Tuning a minibinder against a bacterial flavodoxin-like protein

The target, a flavodoxin-like domain-containing protein from bacteria: MADRILVTYASRTGSTIGVAQAIAATLTEQGMQVDVIPMPDVKELNLYKAVIAGSAIQGGVWLPEAMHFLQKHRAALNQRPFAAFLVCMTLAMGGGKYREHVSTWMQPVRSLVKTRSEGLFAGALDIKKIPSLGDRIKFRLSVIFRIWEEGDHRDWNAIRIWASALPKLLL

The starting design, a 71-residue minibinder: MDEIFEIILEILEILYLMDGKGDKEDVEEIKEEYKEEYEEEAEELNEEEKIKLLFEFVREYMIELLLKVFF

In silico complex, binder last:
């Protein structure tokens, strides 16, 4: 029976869903059986040889529901190979200037579950999809002051390259 | 221009703290640093130069809030 892999995610505006799907598509092309499940919908992990979990970033940390997922499943996640990814607009702020800073945002994840690989990816900004009025204002100002542009900053080639290397690290 | 910069920083402080996610003491410290630096660099500049400096200082302040306090 082929190895079954979980790709699980937490997202608020949908950009992280697309990254999770691209990771899963890459692994499926390599012959793996992959489930893509939102973190709140994951029931048990005993079916999975390995887990890949990723979250959007809010306030320099994974989303609360993503951290809750890690805490809830900590023992099971540490009993199998685990890789983590994050998706954030900070990486859209010009090349690799902030990658080292963004990498520090994985530290709370590392404290809960041993990671074999970590993916750091730029996200997408669609201000209309942001539910909080205060956050929509903050992001509109950030665009006015040219911190980043509205739109899709995801580097699909970088995502596929990272994902294609995962079988060697996890299996 | 100094007054406008201070007003913008106060509005951004209020906006970034109104949902309770940021540390007010950290934001205040950063705000005061940027106020002092702007006043020093804006000295002797004409109005057009002050506007350009203002834009750059607001941008850098917002980046620092995003990276060190909130994101």
């Amino acid at each position: 029976m082929a190895d079954r892999i979980l790709v699980t995610y937490a997202s608020r505006t949908g950009s992280t869903i697309g990254v999770a799907q691209a990771i899963a598509a890459t692994l499926t092309e390599q012959g793996m059986q992959v489930d893509v499940i939102p973190m709140p919908d994951v029931k048990e992990l005993n079916l999975y040889k390995a887990v890949i979990a990723g979250s959007a970033i809010q306030g320099g940390v994974w989303l609360p529901e993503a951290m809750h997922f890690l805490q809830k499943h900590r023992a099971a996640l540490n009993q199998r190979p685990f890789a983590a990814f994050l998706v954030c607009m900070t990486l859209a702020m010009g090349g690799g200037k902030y990658r080292e800073h963004v990498s520090t945002w994985m530290q709370p994840v590392r404290s809960l579950v041993k990671t074999r690989s970590e993916g750091l990816f730029a996200g997408a900004l669609d201000i209309k999809k942001i539910p909080s009025l205060g956050d929509r204002i903050k992001f509109r100002l950030s665009v006015i002051f040219r911190i980043w542009e509205e739109g899709d900053h995801r580097d699909w080639n970088a995502i596929r390259i990272w994902a294609s290397a995962l079988p060697k690290l996890l299996l | 221009m100094d007054e406008i910069f201070e007003i913008i920083l106060e509005i951004l402080e209020i906006l970034y703290l109104m949902d309770g996610k940021g540390d007010k003491e950290d934001v205040e410290e950063i705000k005061e640093e940027y106020k002092e630096e702007y006043e020093e660099e804006a000295e002797e500049l004409n109005e057009e130069e002050k506007i350009k400096l203002l834009f750059e200082f607001v941008r850098e302040y917002m980046i620092e809030l995003l990276l060190k306090v909130f994101f």

The site is largely greasy. The binder's third helix lies against a target patch formed by L141, S142, F145, R146, I147 and W148, and reaches across to the target's M93, Y98 and H101. The binder's first helix meets the target's I137 and K138, with binder D19 forming a salt bridge to that lysine.

Nothing here has been tested in the lab: every structure and every effect on binding is a model's prediction. Each step edits the running best and is compared with it.

1. Predicted binding after Y16F is about the same. This first-helix residue only grazes the target's K138, with or without its hydroxyl, so there is probably little to gain or lose. Binder L67 also slips off the target's H101, at no evident cost. The starting design remains the running best.

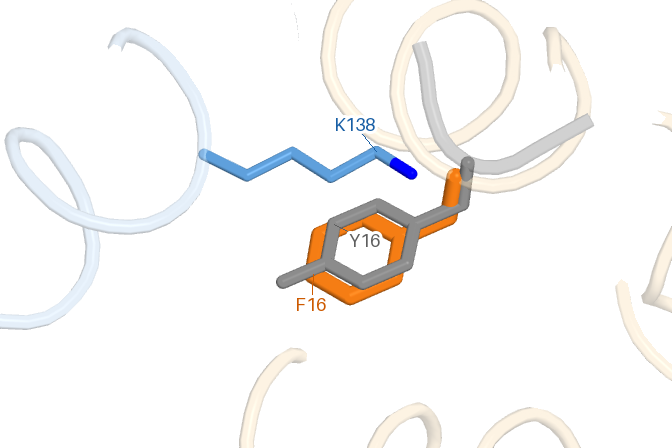
Y16F beside the target's K138, with the old side chain in gray, the new one in orange and the target in blue. Throughout, dashed lines are the polar contacts of just the one model drawn; the description keeps to bonds found in a majority of the models.

2. The binder is altered by V58F, L67R and F71W, and its predicted grip loosens. In the third helix, V58 rests on the target's F145 and L67 on its Y98 and H101, while the terminal F71 brushes the surface. The variant has no reliable placement, so its contacts are unknown. Extra bulk or a charge among aromatic rings could be responsible, but the edits cannot be separated. None is kept.

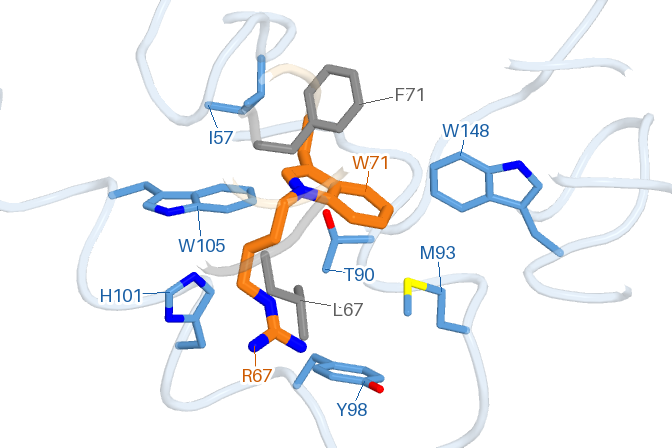
F71W and L67R, with target residues including Y98, H101 and W105.

3. Against the target, V58T makes for an essentially unchanged binder in the model. Threonine has nearly the shape of valine and leans on the target's F145 just as valine does, suggesting that this spot tolerates a hydroxyl. The running best keeps V58.

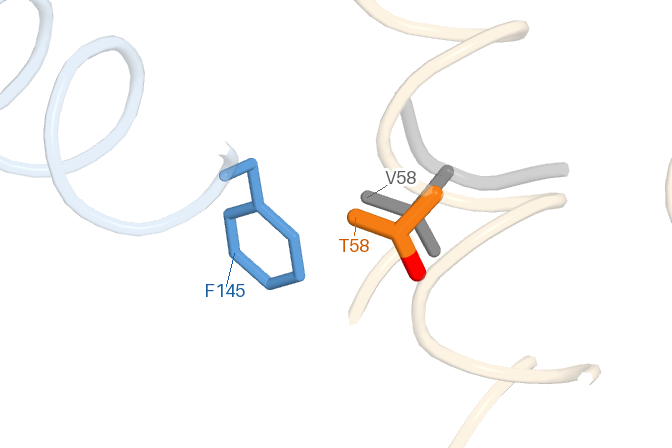
V58T next to the target's F145.

4. The predicted consequence of Y16Q, K21M and L66V is much stronger binding. Q16 still only skims the target's K138. In a binder loop, M21 settles against the target's Q58 and G59, where lysine hardly reached Q58. V66 keeps the target's W148 and trades I147 for T90 and M93. Binder L12, L15 and R59 also pick up the target's L141, G134 and I147, respectively. Better nonpolar packing is a plausible cause, though no single edit can claim the credit. All three enter the running best.

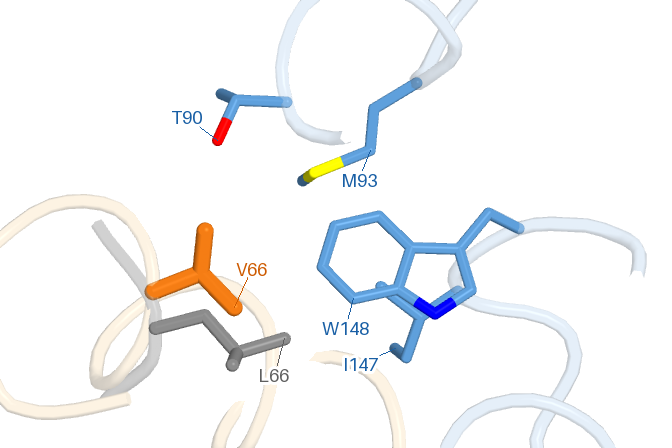
L66V among the target's T90, M93, I147 and W148.

5. Computed binding after V66F is sharply reduced. The ring keeps the target's W148 but leaves T90 and M93 for F139 and S142. The binder's tail shifts too: F70 meets the target's K138, and V69 comes off its G59, G60 and W105. The larger side chain seems to fit poorly with its present neighbours, and valine stays.

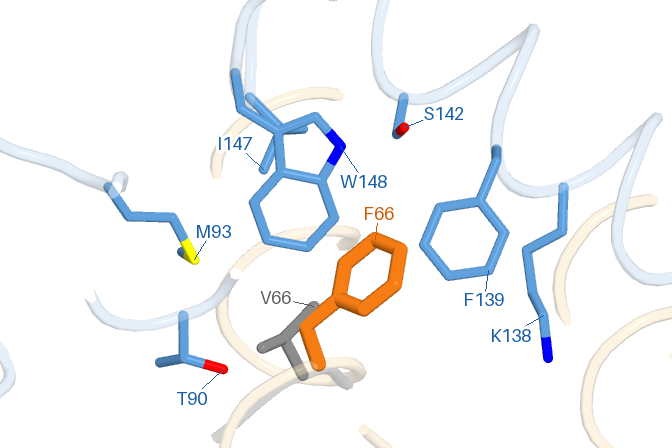
V66F, with target residues including T90, M93, F139, S142 and W148.

6. The binder is altered by V69G, which tightens its modelled grip. Valine in the tail sits against the target's G59, G60 and W105, whereas glycine makes only glancing contact with G59 and G60. Lost packing does not explain a gain, but glycine may relieve crowding or let the tail turn more easily. This becomes the running best.

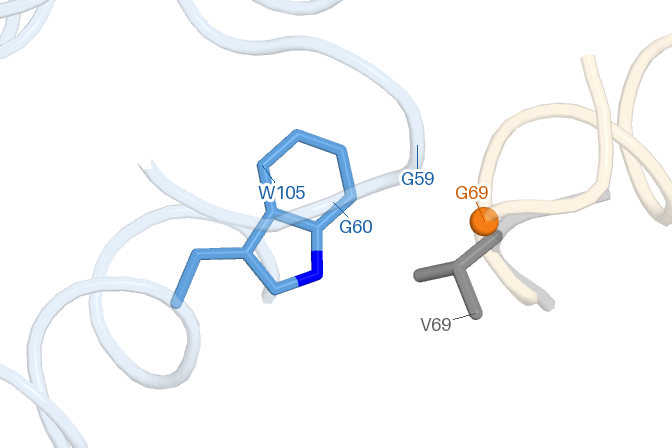
V69G near the target's G59, G60 and W105.

7. Against the target, L67I is expected to make an equivalent binder. Both side chains nestle against the target's Y98 and H101, and the backbone hydrogen bond to H101 survives. This spot apparently accepts either branching pattern. L67 is retained.

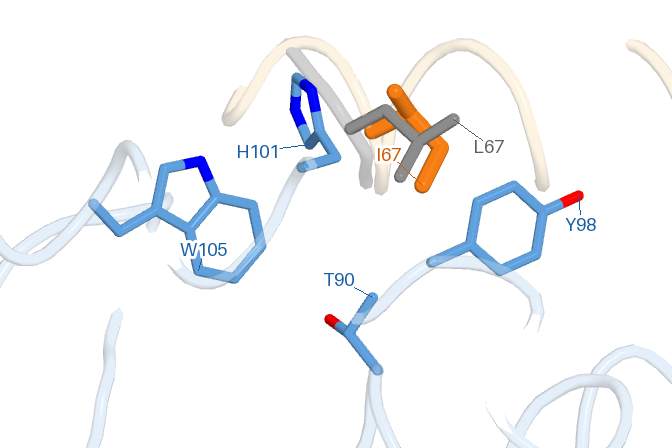
L67I with the target's T90, Y98, H101 and W105.

8. The computed consequence of M62Y and L67F is greatly weakened binding. M62 spans the target's L141, S142, F145 and I147. Tyrosine gives up L141 and F145, instead touching K138 and hydrogen bonding to its backbone. F67 keeps leucine's contacts and adds the target's T90, while binder F71 loses the target's S142. A rigid ring may follow this surface less well than flexible methionine, but either edit could be at fault. Both are dropped.

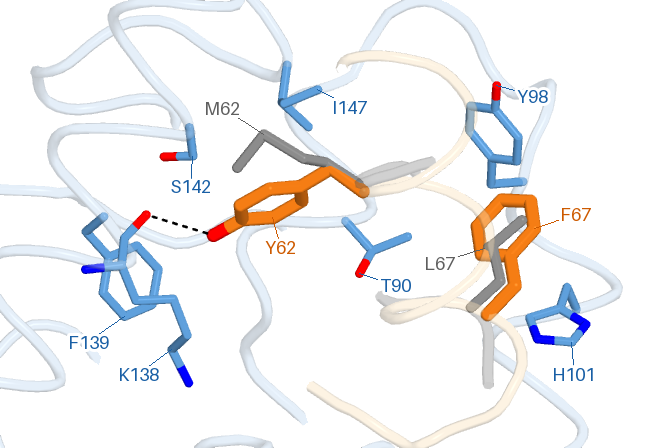
M62Y and L67F, with target residues including Y98, H101, K138, L141 and F145.

9. Predicted binding after F55K, R59E and V66I falls steeply. In the running best, F55 covers the target's F145 and R146, R59 lies on F145 and hydrogen bonds to the backbone of R146, and V66 touches T90 and W148. The model cannot place the variant with confidence. Lysine removes an aromatic partner and glutamate cannot donate arginine's hydrogen bond, so these are plausible but unproven culprits. Nothing carries forward.

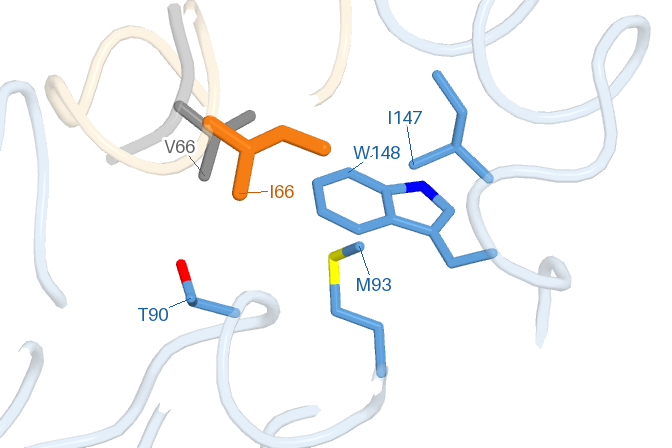
V66I with the target's T90, M93, I147 and W148.

10. The binder is altered by L15R, and its computed grip becomes far looser. Leucine in the first helix fits against the target's G134, I137 and K138, while arginine finds no lasting contact. Binder D19 loses its salt bridge and L12 leaves the target's L141. New contacts from binder I63 to the target's Y98, and from F70's backbone to K138, do not compensate. A positive charge probably suits neither the greasy I137 nor the positive K138. Leucine stays.

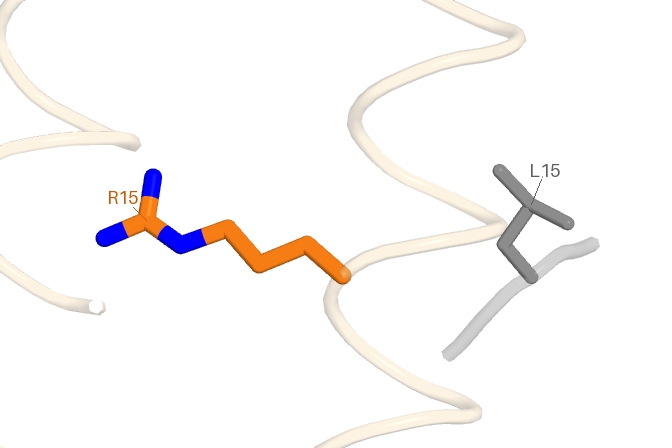
L15R, with the old binder laid onto the new pose and no target residue close enough to draw.

11. Against the target, D19H, M21H and M62N make for a much worse binder, by prediction. The edits replace the salt-bridge partner of the target's K138, the methionine on its Q58 and G59, and the methionine on its L141 to I147 patch. No dependable pose emerges. Losing a charge pair along with nonpolar packing could explain this, though the blame cannot be divided. The running best stands.

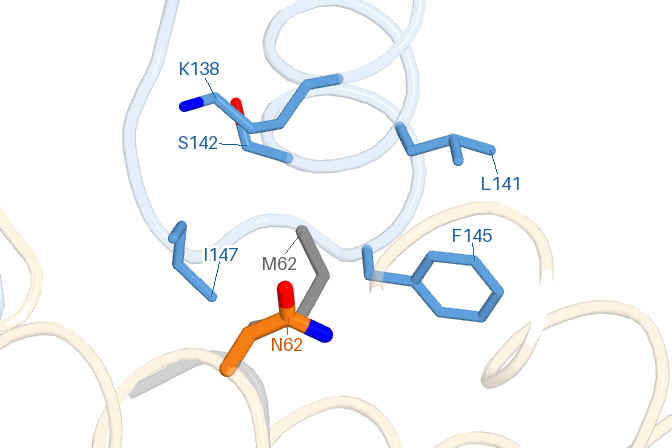
M62N in the variant laid onto the earlier design's pose, with the target's K138, L141, S142, F145 and I147.

12. The modelled consequence of V58T and V66F is stronger binding. T58 stays on the target's F145. F66 leaves T90 and spreads over K138, F139, S142, I147 and W148, while binder L12, M62 and F71 lose the target's L141, F145 and F139, respectively. Earlier, V58T alone was neutral and V66F alone was very costly, but both were tried with valine at 69. Perhaps G69 lets the tail accommodate the ring, although T58 may also contribute. Both edits join the running best.

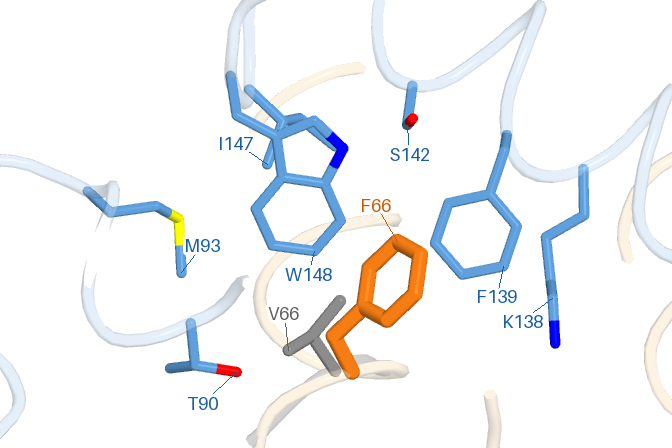
V66F, with target residues including K138, F139, S142, I147 and W148.

13. Expected binding after F70G is greatly reduced. F70 has no persistent target contact, and the variant even gains backbone hydrogen bonds, from G70 to the target's G59 and G60 and from G69 to G59. Binder R59 and M62 also regain the target's I147 and F145. However, F66 loses the target's I147, and F71 loses its backbone hydrogen bond to K138. The phenylalanine may help position the tail, which adjacent glycines leave too free. F70 is kept.

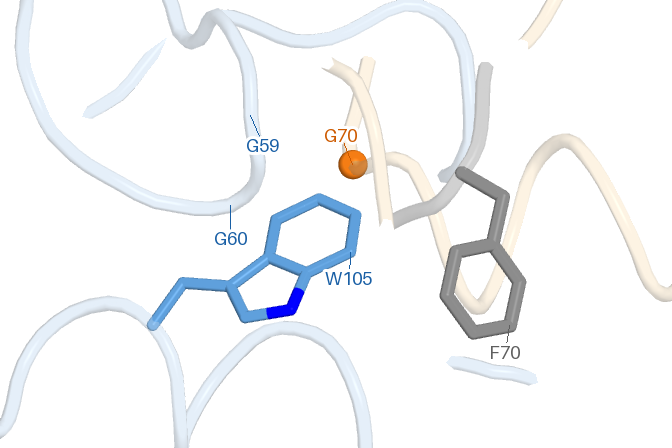
F70G near the target's G59, G60 and W105, with the old binder laid onto the new pose.

14. The binder is altered by F71Y, and its predicted grip weakens. Either ring lies against the target's K138, with the same backbone hydrogen bond, so the contacts do not explain the loss. The running best keeps F71.

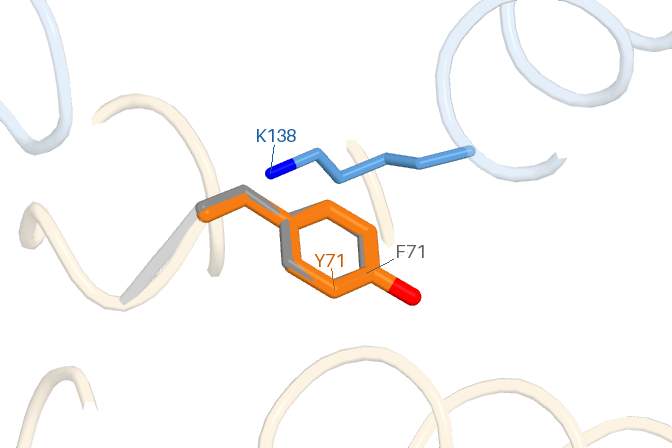
F71Y beside the target's K138.

15. Against the target, M62L, F70G and F71Y make for a far worse binder in the model. L62 holds the target's L141 and I147 and swaps S142 for F145. G69 and G70 again bond to the target's glycine loop, and F66 again loses I147. Y71 moves onto the target's F139, with hydrogen bonds to M89, T90, D135 and K138. Extra hydrogen bonds evidently need not bring a gain. Both tail edits were unfavorable alone, so M62L cannot be judged. All three are discarded.

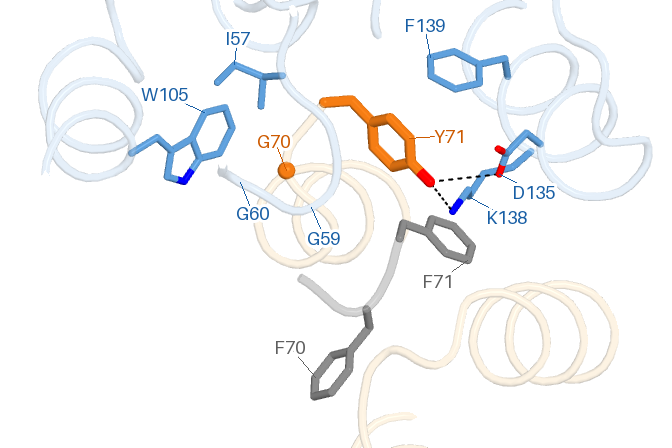
F71Y and F70G, with the old binder laid onto the new pose and target residues including G59, G60, D135, K138 and F139.

The best design overall comes from step 12 and differs from the start by Y16Q, K21M, V58T, L66F and V69G. Its predicted binding is far better, and its interface is modelled with confidence.

The final sequence: MDEIFEIILEILEILQLMDGMGDKEDVEEIKEEYKEEYEEEAEELNEEEKIKLLFEFTREYMIELFLKGFF

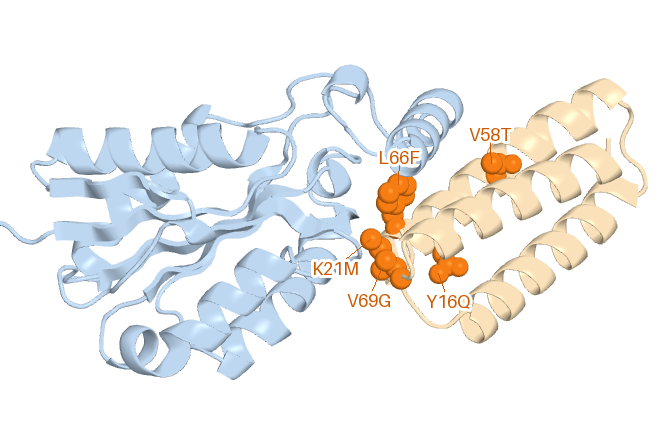
The whole final complex, with the target in pale blue, the binder in pale orange and the side chains that differ from the start as orange spheres.

What does this target want? The predictions favor broad nonpolar contact from the binder's third helix: F55 and R59 on the target's F145 and R146, M62 and I63 around its I147, and leucine or isoleucine at 67 against its Y98 and H101. Position 58 takes valine or threonine. Phenylalanine at 66 covers the target's F139 and W148, but is favored only in the design that also has T58 and G69.

Elsewhere, the favored design puts L15 on the target's I137, D19 opposite its K138 and M21 against its Q58 and G59, and ends with glycine at 69 and phenylalanines at 70 and 71. The clearest things to avoid are arginine at 15, glycine at 70 and tyrosine at 71. Combinations that put charged or polar residues at 55, 62 or 67, or reverse the charge at 59, also fare poorly in the model, although those edits were never tried alone.